A minibinder against bacterial RNA polymerase subunit sigma-24

We start with a 64-residue minibinder that lays two helices against its target, the bacterial RNA polymerase subunit sigma-24. Every structure and every effect on binding here is computed, and none is measured.

The target sequence is MLAVLDGPTDLALVQRVLALDDRHAFTSLVRRHQSPLRAFALRLCAGDVARADDTAQEAFLLAYRHLGSWRREAPLRSWLLKLCYRAFLTEQRRAHRRHERLDDDDRGLRPAAPEPGAPPPDPTPRRDVLRALAELKPEERAALALCFQQGLTHDEAAAVLDVPLGTLKSHVARGKERLRALLTGYATEAA

The starting binder is SDDDDEDEERILISAFFSLVDAMEEAIREREEGGPDEEEEEELMAFLSPPLKEIIKMLKKLFDD

Co-folded model of the target and the binder:
């Protein structure tokens, strides 16, 4: 079977990083994969750009430290998506624990008064769609993004999320059901 | 027959995410010194009709 390659493969770049400490090769890996990782991180973080950028950056830092752990049984991109999801979960747990500690100790300094007036009108459907996607549970957003944004099979997506195949399929099914409900609400607004 | 329906659903959901990603990328480029607000509005106006059409097709498929 003939493989057609447009430049150095992920494997070739990884081998240069591991064998030669070739940081230029690692920069090439980052440039190649940052766009799909940012897109996935945005789905995980429900459109929060700052969190998504931080999550993607952490995923690449983890990749640099643990590059030898990629076993080449799955594409490097799938392995990077797994690191991205783990970075998201770690930060989500840290944020939850910080909230609990701050709420118990010194929370009284945060009456965040909302800005006066109505929210500004948004002439694009972007905000409506992003708001709707944020209503999905994180694992449902992750499963939909892996299967439909990133093009992974259910088996591959289950491996990325480190869940049984049946659990992944449940997340996909529930995610699609919630997407259906959200799209029905969007049509009502358009009427 | 059932395989054809699952293929269409996958294509439409994938297209939905592709359009959402394109809209989000346009916003990121503006914030990083890319297109100004007028150019962003033109891109959003370009992407909105295909997004609305994909949503319409998904709703029809989900209801059937």
């Amino acid at each position: 079977m003939l493989a057609v390659l447009d430049g150095p493969t992920d494997l070739a770049l990884v081998q240069r990083v591991l064998a030669l400490d070739d940081r230029h090769a690692f920069t090439s890996l980052v440039r190649r994969h940052q766009s799909p990782l940012r897109a996935f991180a945005l789905r995980l973080c429900a459109g929060d750009v700052a969190r998504a950028d931080d999550t993607a950056q952490e995923a690449f830092l983890l990749a640099y430290r643990h590059l030898g752990s990629w076993r080449r049984e799955a594409p490097l991109r799938s392995w990077l998506l797994k690191l991205c999801y783990r970075a998201f979960l770690t930060e989500q747990r840290r944020a939850h624990r910080r909230h609990e500690r701050l709420d118990d100790d010194d929370r009284g300094l945060r009456p965040a008064a909302p800005e006066p007036g109505a929210p500004p009108p948004d002439p694009t459907p972007r905000r409506d769609v992003l708001r709707a996607l944020a209503e999905l549970k994180p694992e449902e957003r992750a499963a939909l993004a892996l299967c439909f944004q990133q093009g992974l099979t259910h088996d591959e997506a289950a491996a990325v999320l480190d869940v049984p195949l049946g659990t992944l399929k449940s997340h996909v099914a529930r995610g699609k059901e919630r997407l259906r409900a959200l799209l029905t609400g969007y049509a009502t607004e358009a009427a | 027959s059932d395989d054809d329906d699952e293929d269409e659903e996958r294509i439409l959901i994938s297209a939905f995410f592709s359009l959402v990603d394109a809209m989000e990328e346009a916003i990121r480029e503006r914030e990083e010194g890319g297109p100004d607000e007028e150019e962003e509005e033109e891109l959003m106006a370009f992407l909105s009709p295909p997004l609305k059409e994909i949503i319409k097709m998904l709703k029809k498929l989900f209801d059937d």

The binder's first helix makes most of the contacts. Its I13, F16 and F17 rest on a largely hydrophobic target surface that includes V129, L133, L144, F148 and L179, while its E9 and E24 form salt bridges with the target's K176 and R43. The second helix runs from the target's P125 toward R180 and L183. Mutations are always in the binder, and any residue numbered above 64 belongs to the target. Each round is compared with the current lead, initially this design.

Round 1 tries L58V/F62Q, and the predicted effect on binding is very unfavorable. On the second helix, L58 lies against the target's L183 and F62 against R180. The variant cannot be placed reliably, so I have no new contacts to show you. Shortening one hydrophobic side chain and making the other polar plausibly weakens this end of the interface.

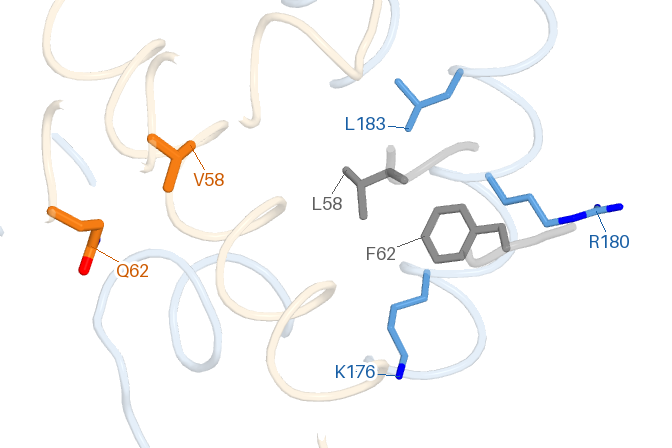
L58V/F62Q is overlaid on the earlier pose near the target's K176, R180 and L183, with old side chains gray, new ones orange and target residues blue. Here and below, any dashes link polar atoms that lie close in one sampled model; the text goes by what most predictions agree on, which may be fewer bonds.

Round 2 is S14V/F62W, which is predicted to bind better than the current lead. Position 14 trades a hydrogen bond to the backbone of the target's F148 for packing against that residue. W62 keeps the contact with R180, adds a backbone hydrogen bond to it, and reaches L179 and L183. The added nonpolar contact seems to outweigh losses elsewhere, of L58 against L183 and of R28's salt bridge to the target's D53. Both mutations carry forward.

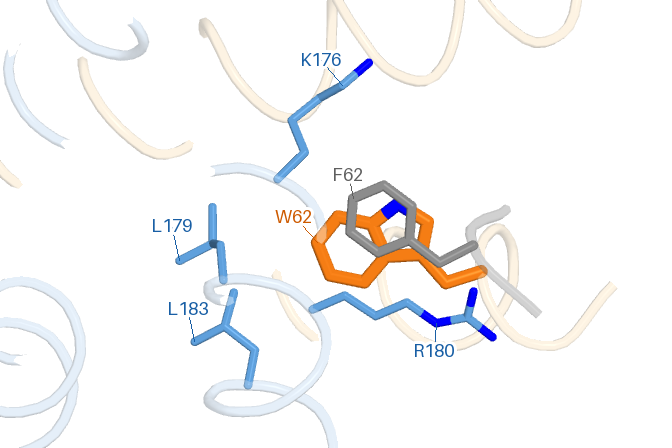
F62W is shown with the target's K176, L179, R180 and L183.

In round 3, E9D/F17W gives a computed affinity that is severely compromised. E9 pairs with the target's K176, and F17 nestles among the target's R43, L133, L144, F148 and Q149. No dependable pose emerges for the variant. I suspect tryptophan is too bulky for that enclosed site, though the shorter acid may contribute.

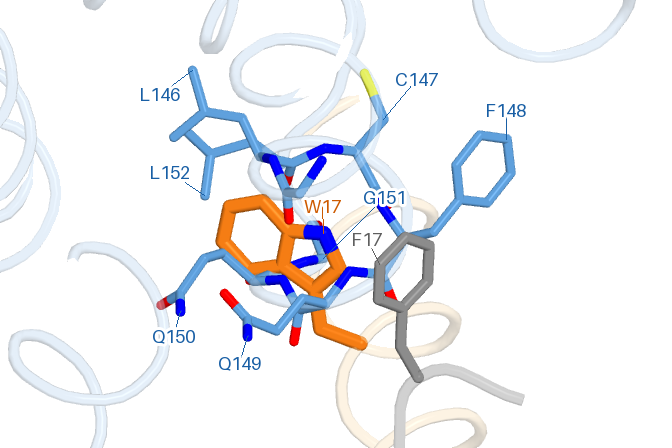
F17W is overlaid on the earlier pose beside the target's A145, F148 and Q149.

With E9D/I13W/D63W in round 4, predicted affinity falls. D9 keeps the salt bridge to K176 but no longer packs against it. W13 adds L179 to isoleucine's partners, F148 and K176, while position 63 goes from grazing R180 to having no stable contact. The binder's W62 loses L179 and its K59 loses L183, so the large ring at 13 may be displacing the second helix. Notice that E9D can coexist with a defined pose, which strengthens my suspicion of F17W.

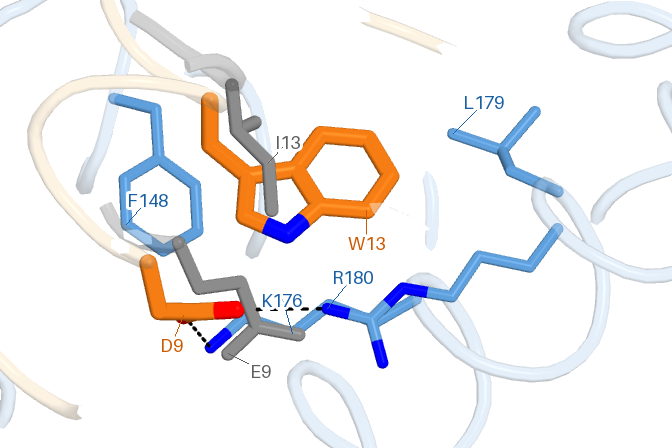
I13W and E9D are shown with the target's F148, K176, L179 and R180.

In round 5, the R28K/L58A variant is modelled as performing worse than the current lead. Lysine, like arginine, leaves a positive charge beside the target's R38. A58 touches L183, which leucine had stopped doing, and the binder's I13, V20 and L51 gain contacts too. But its F17 loses the target's L133, its E24 the target's L42, and its K52 the target's P125. The interface shifts, with no clear single cause for the decline.

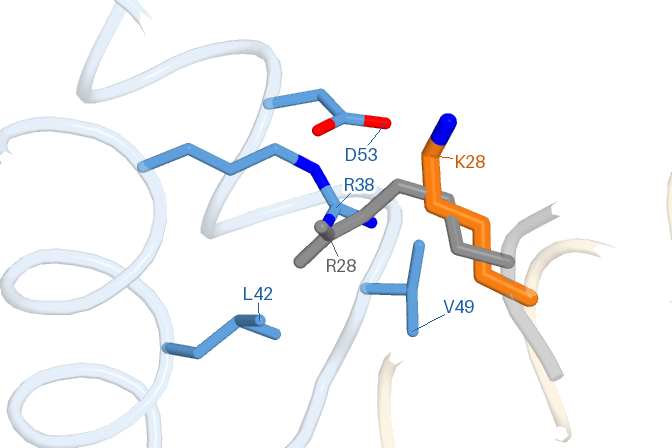
R28K is shown with the target's R38, L42, V49 and D53.

The way I read the prediction for round 6, R10D/I13L/E24D is a gain for binding. D10 still lies on the target's F148 and now forms a salt bridge with K176. L13 keeps isoleucine's partners. D24 retains the target's L42 and R43 and adds a salt bridge to R126. Better charge pairing with these basic residues is the likely explanation, although no mutation is tested alone. All three enter the current lead.

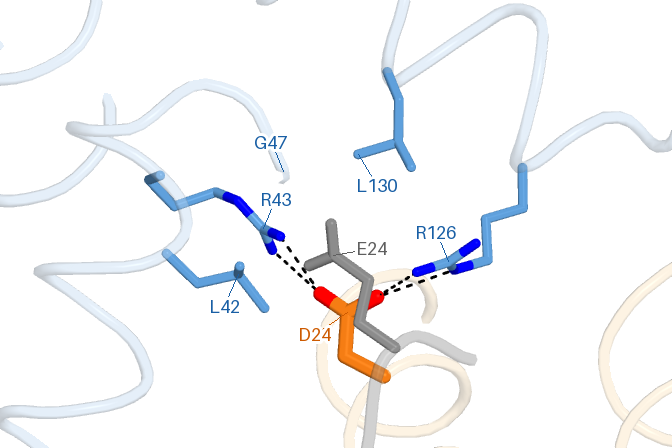
E24D is shown with the target's L42, R43, R126 and L130.

Round 7 brings K52R/K59R, computed to be neutral for binding. Position 52 rests on the target's P125 either way. Position 59 stays on T184 and exchanges a hydrogen bond to the backbone of L183 for packing against it. Both swaps preserve a long, positive side chain, and the current lead stays as it is.

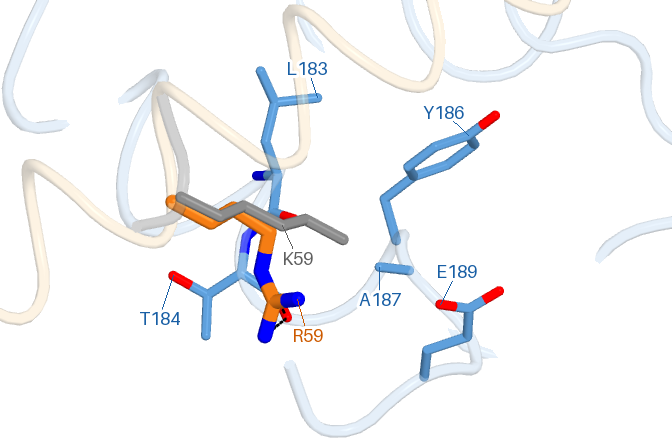
K59R is shown with the target's L183, T184 and A187.

Round 8, E9A/D21T/R28L, is expected to bind far worse than the current lead. A9 lets go of K176. T21 keeps a hydrogen bond to Q149 but loses the packing there and the salt bridge to the target's R43. L28 still touches the target's R38, now without a like charge. Any relief from that repulsion appears small beside the cost of removing the acids.

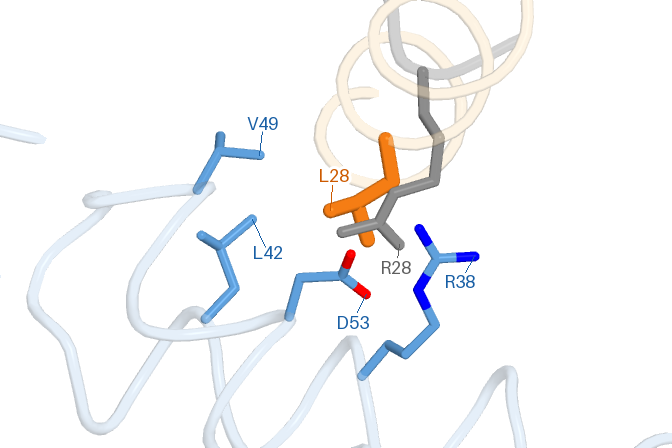
R28L is shown with the target's R38, L42, V49 and D53.

In round 9, M44F/K59E leaves the predicted affinity compromised. F44 reaches the target's T124, where methionine had no lasting contact. E59 hydrogen-bonds to the backbone of G185, giving up lysine's hold on L183 and T184, and the binder's W62 also loses L183. The new loop contact apparently cannot make up for loosening this end of the second helix.

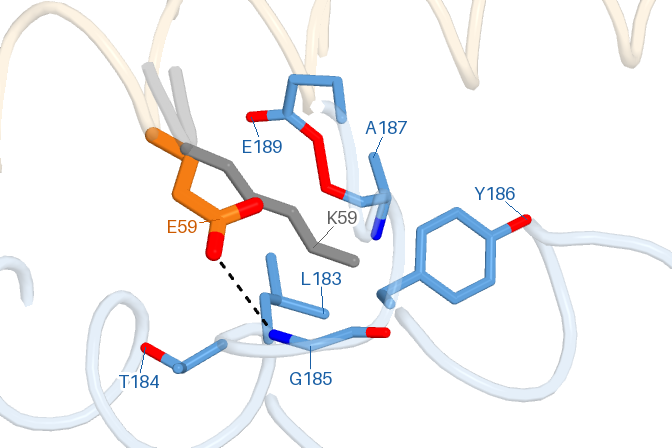
K59E is shown with the target's L183, T184 and G185.

With E9F/D10P in round 10, computed affinity drops sharply. Both original acids pair with the target's K176, and D10 also touches F148. The variant has no trustworthy pose. Neither replacement can form a salt bridge, and proline may also disturb the first helix.

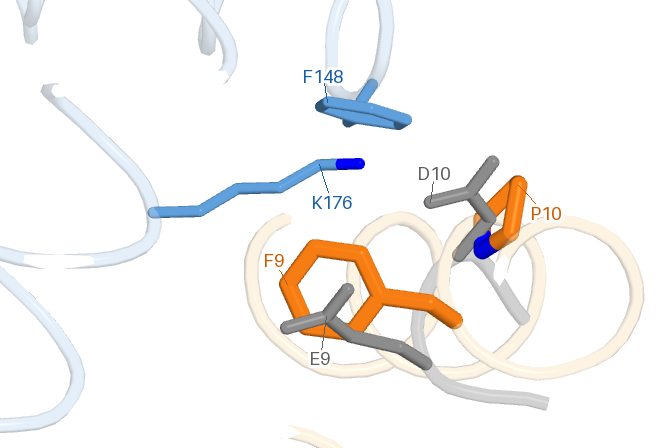
E9F and D10P are shown with the target's F148 and K176.

In round 11, L13F/I27R is predicted to perform on par with the current lead. F13 touches F148 and K176 just as leucine does. Position 27 trades packing on the target's R126 for a salt bridge to D122, but brings its positive charge close to R126. Those effects may cancel, and neither mutation is kept.

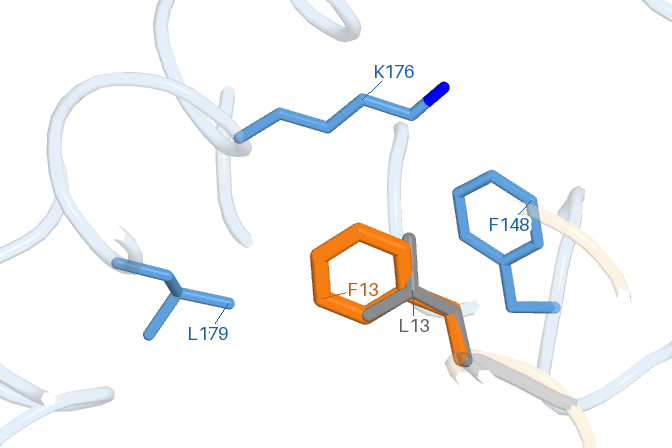
L13F is shown with the target's F148, K176 and L179.

I read round 12, D24Q/I27W, as a predicted loss for binding. Q24 touches the target's L42, G47 and L130 and hydrogen-bonds to the G47 backbone, but the salt bridges to the target's R43 and R126 are gone. W27 adds the target's V49 to its contact with R126. Despite further small gains, the binder's E32 loses its salt bridge to the target's R38, and W62 loses L183. Extra packing seems a poor substitute for charge pairing here.

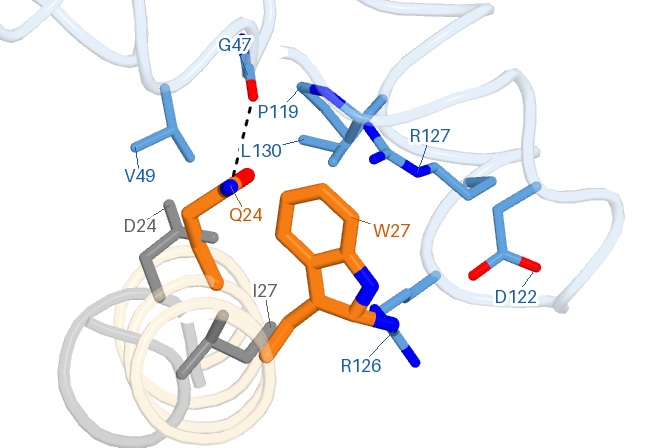
D24Q and I27W are shown with the target's G47, V49, R126 and L130.

Round 13 tries V14K/M23E/W62E, with a strongly unfavorable computed effect. In the current lead, V14 lies on the target's F148, M23 on R126, and W62 across L179, R180 and L183. The variant finds no convincing placement. Each mutation puts a charge where there was nonpolar packing, so an acid near a target arginine is apparently not enough by itself.

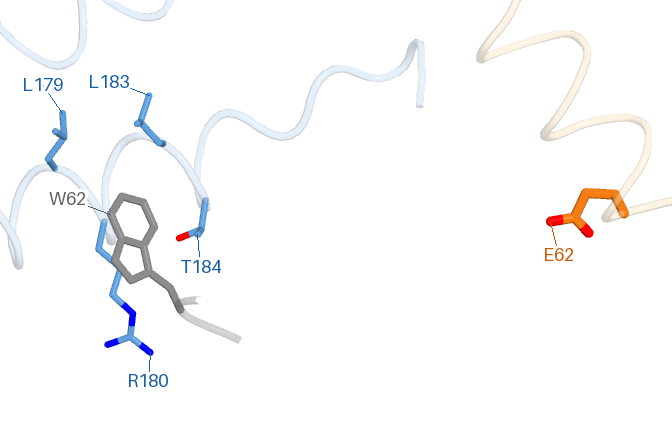
W62E is overlaid on the earlier pose with the target's L179, R180, L183 and T184.

Round 14, F16I/V20D/M23Q, is predicted to bind much worse than the current lead. F16 spans the target's V129, L179 and L183, V20 only brushes the target's R43 and V129, and M23 rests on R126. Again the pose is unresolved. An aspartate beside a hydrophobic surface could be costly, but I cannot separate it from the other changes.

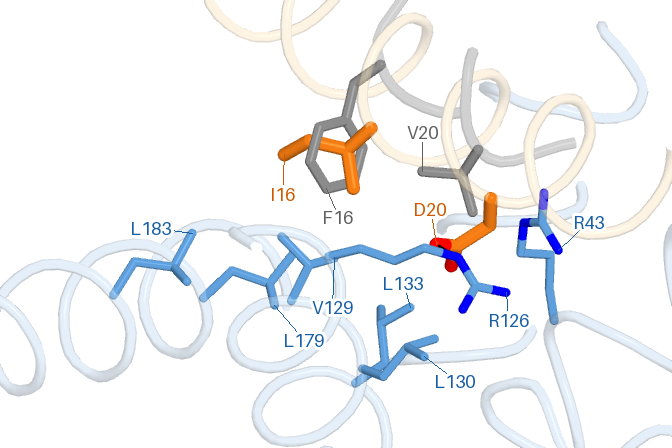
F16I and V20D are shown with the target's R43, V129, L179 and L183.

In round 15, F16Y/E32Q yields a greatly reduced modelled affinity. Y16 keeps V129 and L183 but loses L179, while the binder's V20 settles onto V129. Q32 loses the salt bridge to the target's R38. A hydroxyl in nonpolar surroundings and a missing charge pair could each be responsible.

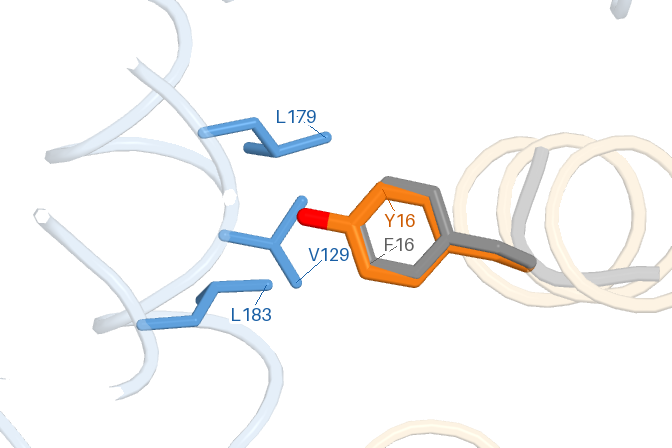
F16Y is shown with the target's V129, L179 and L183.

With F16M/K52R in round 16, predicted affinity rises. M16 keeps only V129 of phenylalanine's partners, and R52 stays on P125. Elsewhere the binder's F17 gains A145, V20 gains V129 and L51 gains R126, while I27 loses R126. Perhaps the flexible methionine lets its neighbors seat better. K52R was part of a neutral pair in round 7, which points toward F16M without proving it. Both carry forward.

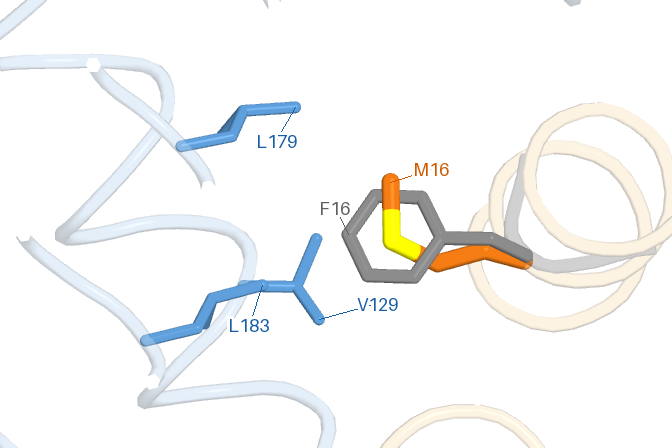
F16M is shown with the target's V129, L179 and L183.

To my eye, round 17, V20L/R28L, leaves predicted binding essentially unchanged. L20 extends beyond V129 to the target's R43 and R126. L28 sheds the like charge, keeps the target's R38 and adds its V49, and the binder's K59 gains packing on L183. The contacts do not explain why this brings no benefit, and the pair is left out. It does suggest that R28L was not the main problem in round 8.

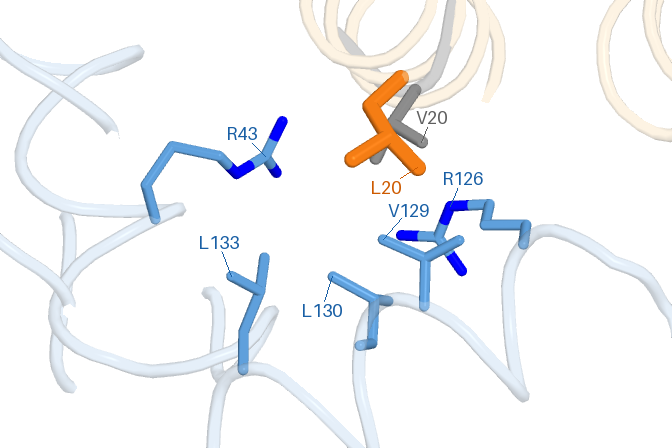
V20L is shown with the target's R43, R126 and V129.

The best design overall is therefore the one from round 16, carrying R10D/I13L/S14V/F16M/E24D/K52R/F62W. It is predicted to bind far better than the start, with a confidently modelled interface.

Its sequence is SDDDDEDEEDILLVAMFSLVDAMDEAIREREEGGPDEEEEEELMAFLSPPLREIIKMLKKLWDD

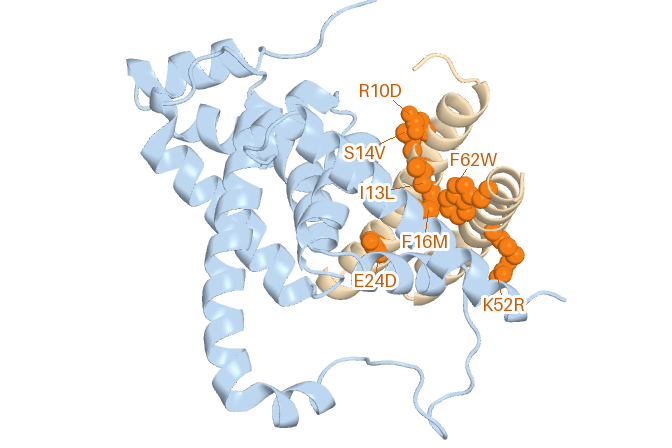
The final complex shows the target in pale blue and the binder in pale orange, with side chains that differ from the start as orange spheres.

So what does this target want? The predictions favor a nonpolar center on the binder's first helix: leucine or phenylalanine at 13 and valine at 14 against the target's F148, methionine at 16 against V129, and phenylalanine at 17 among L133, L144, A145 and F148. Around that center they favor acids, at binder positions 9 and 10 for the target's K176, 21 for its R43, 24 for its R43 and R126, and 32 for its R38. On the second helix, they favor tryptophan at 62 across the target's L179, R180 and L183, a long basic side chain at 59, and packing by L51, R52 and I55 around the target's P125.

Since the mutations came in groups, these remain inferences. The predictions argue against removing those acids, putting tryptophan at 13 or 17, and introducing polar or charged side chains at 16, 20 or 62. They also give no reason to add contacts for their own sake, especially at the expense of a salt bridge.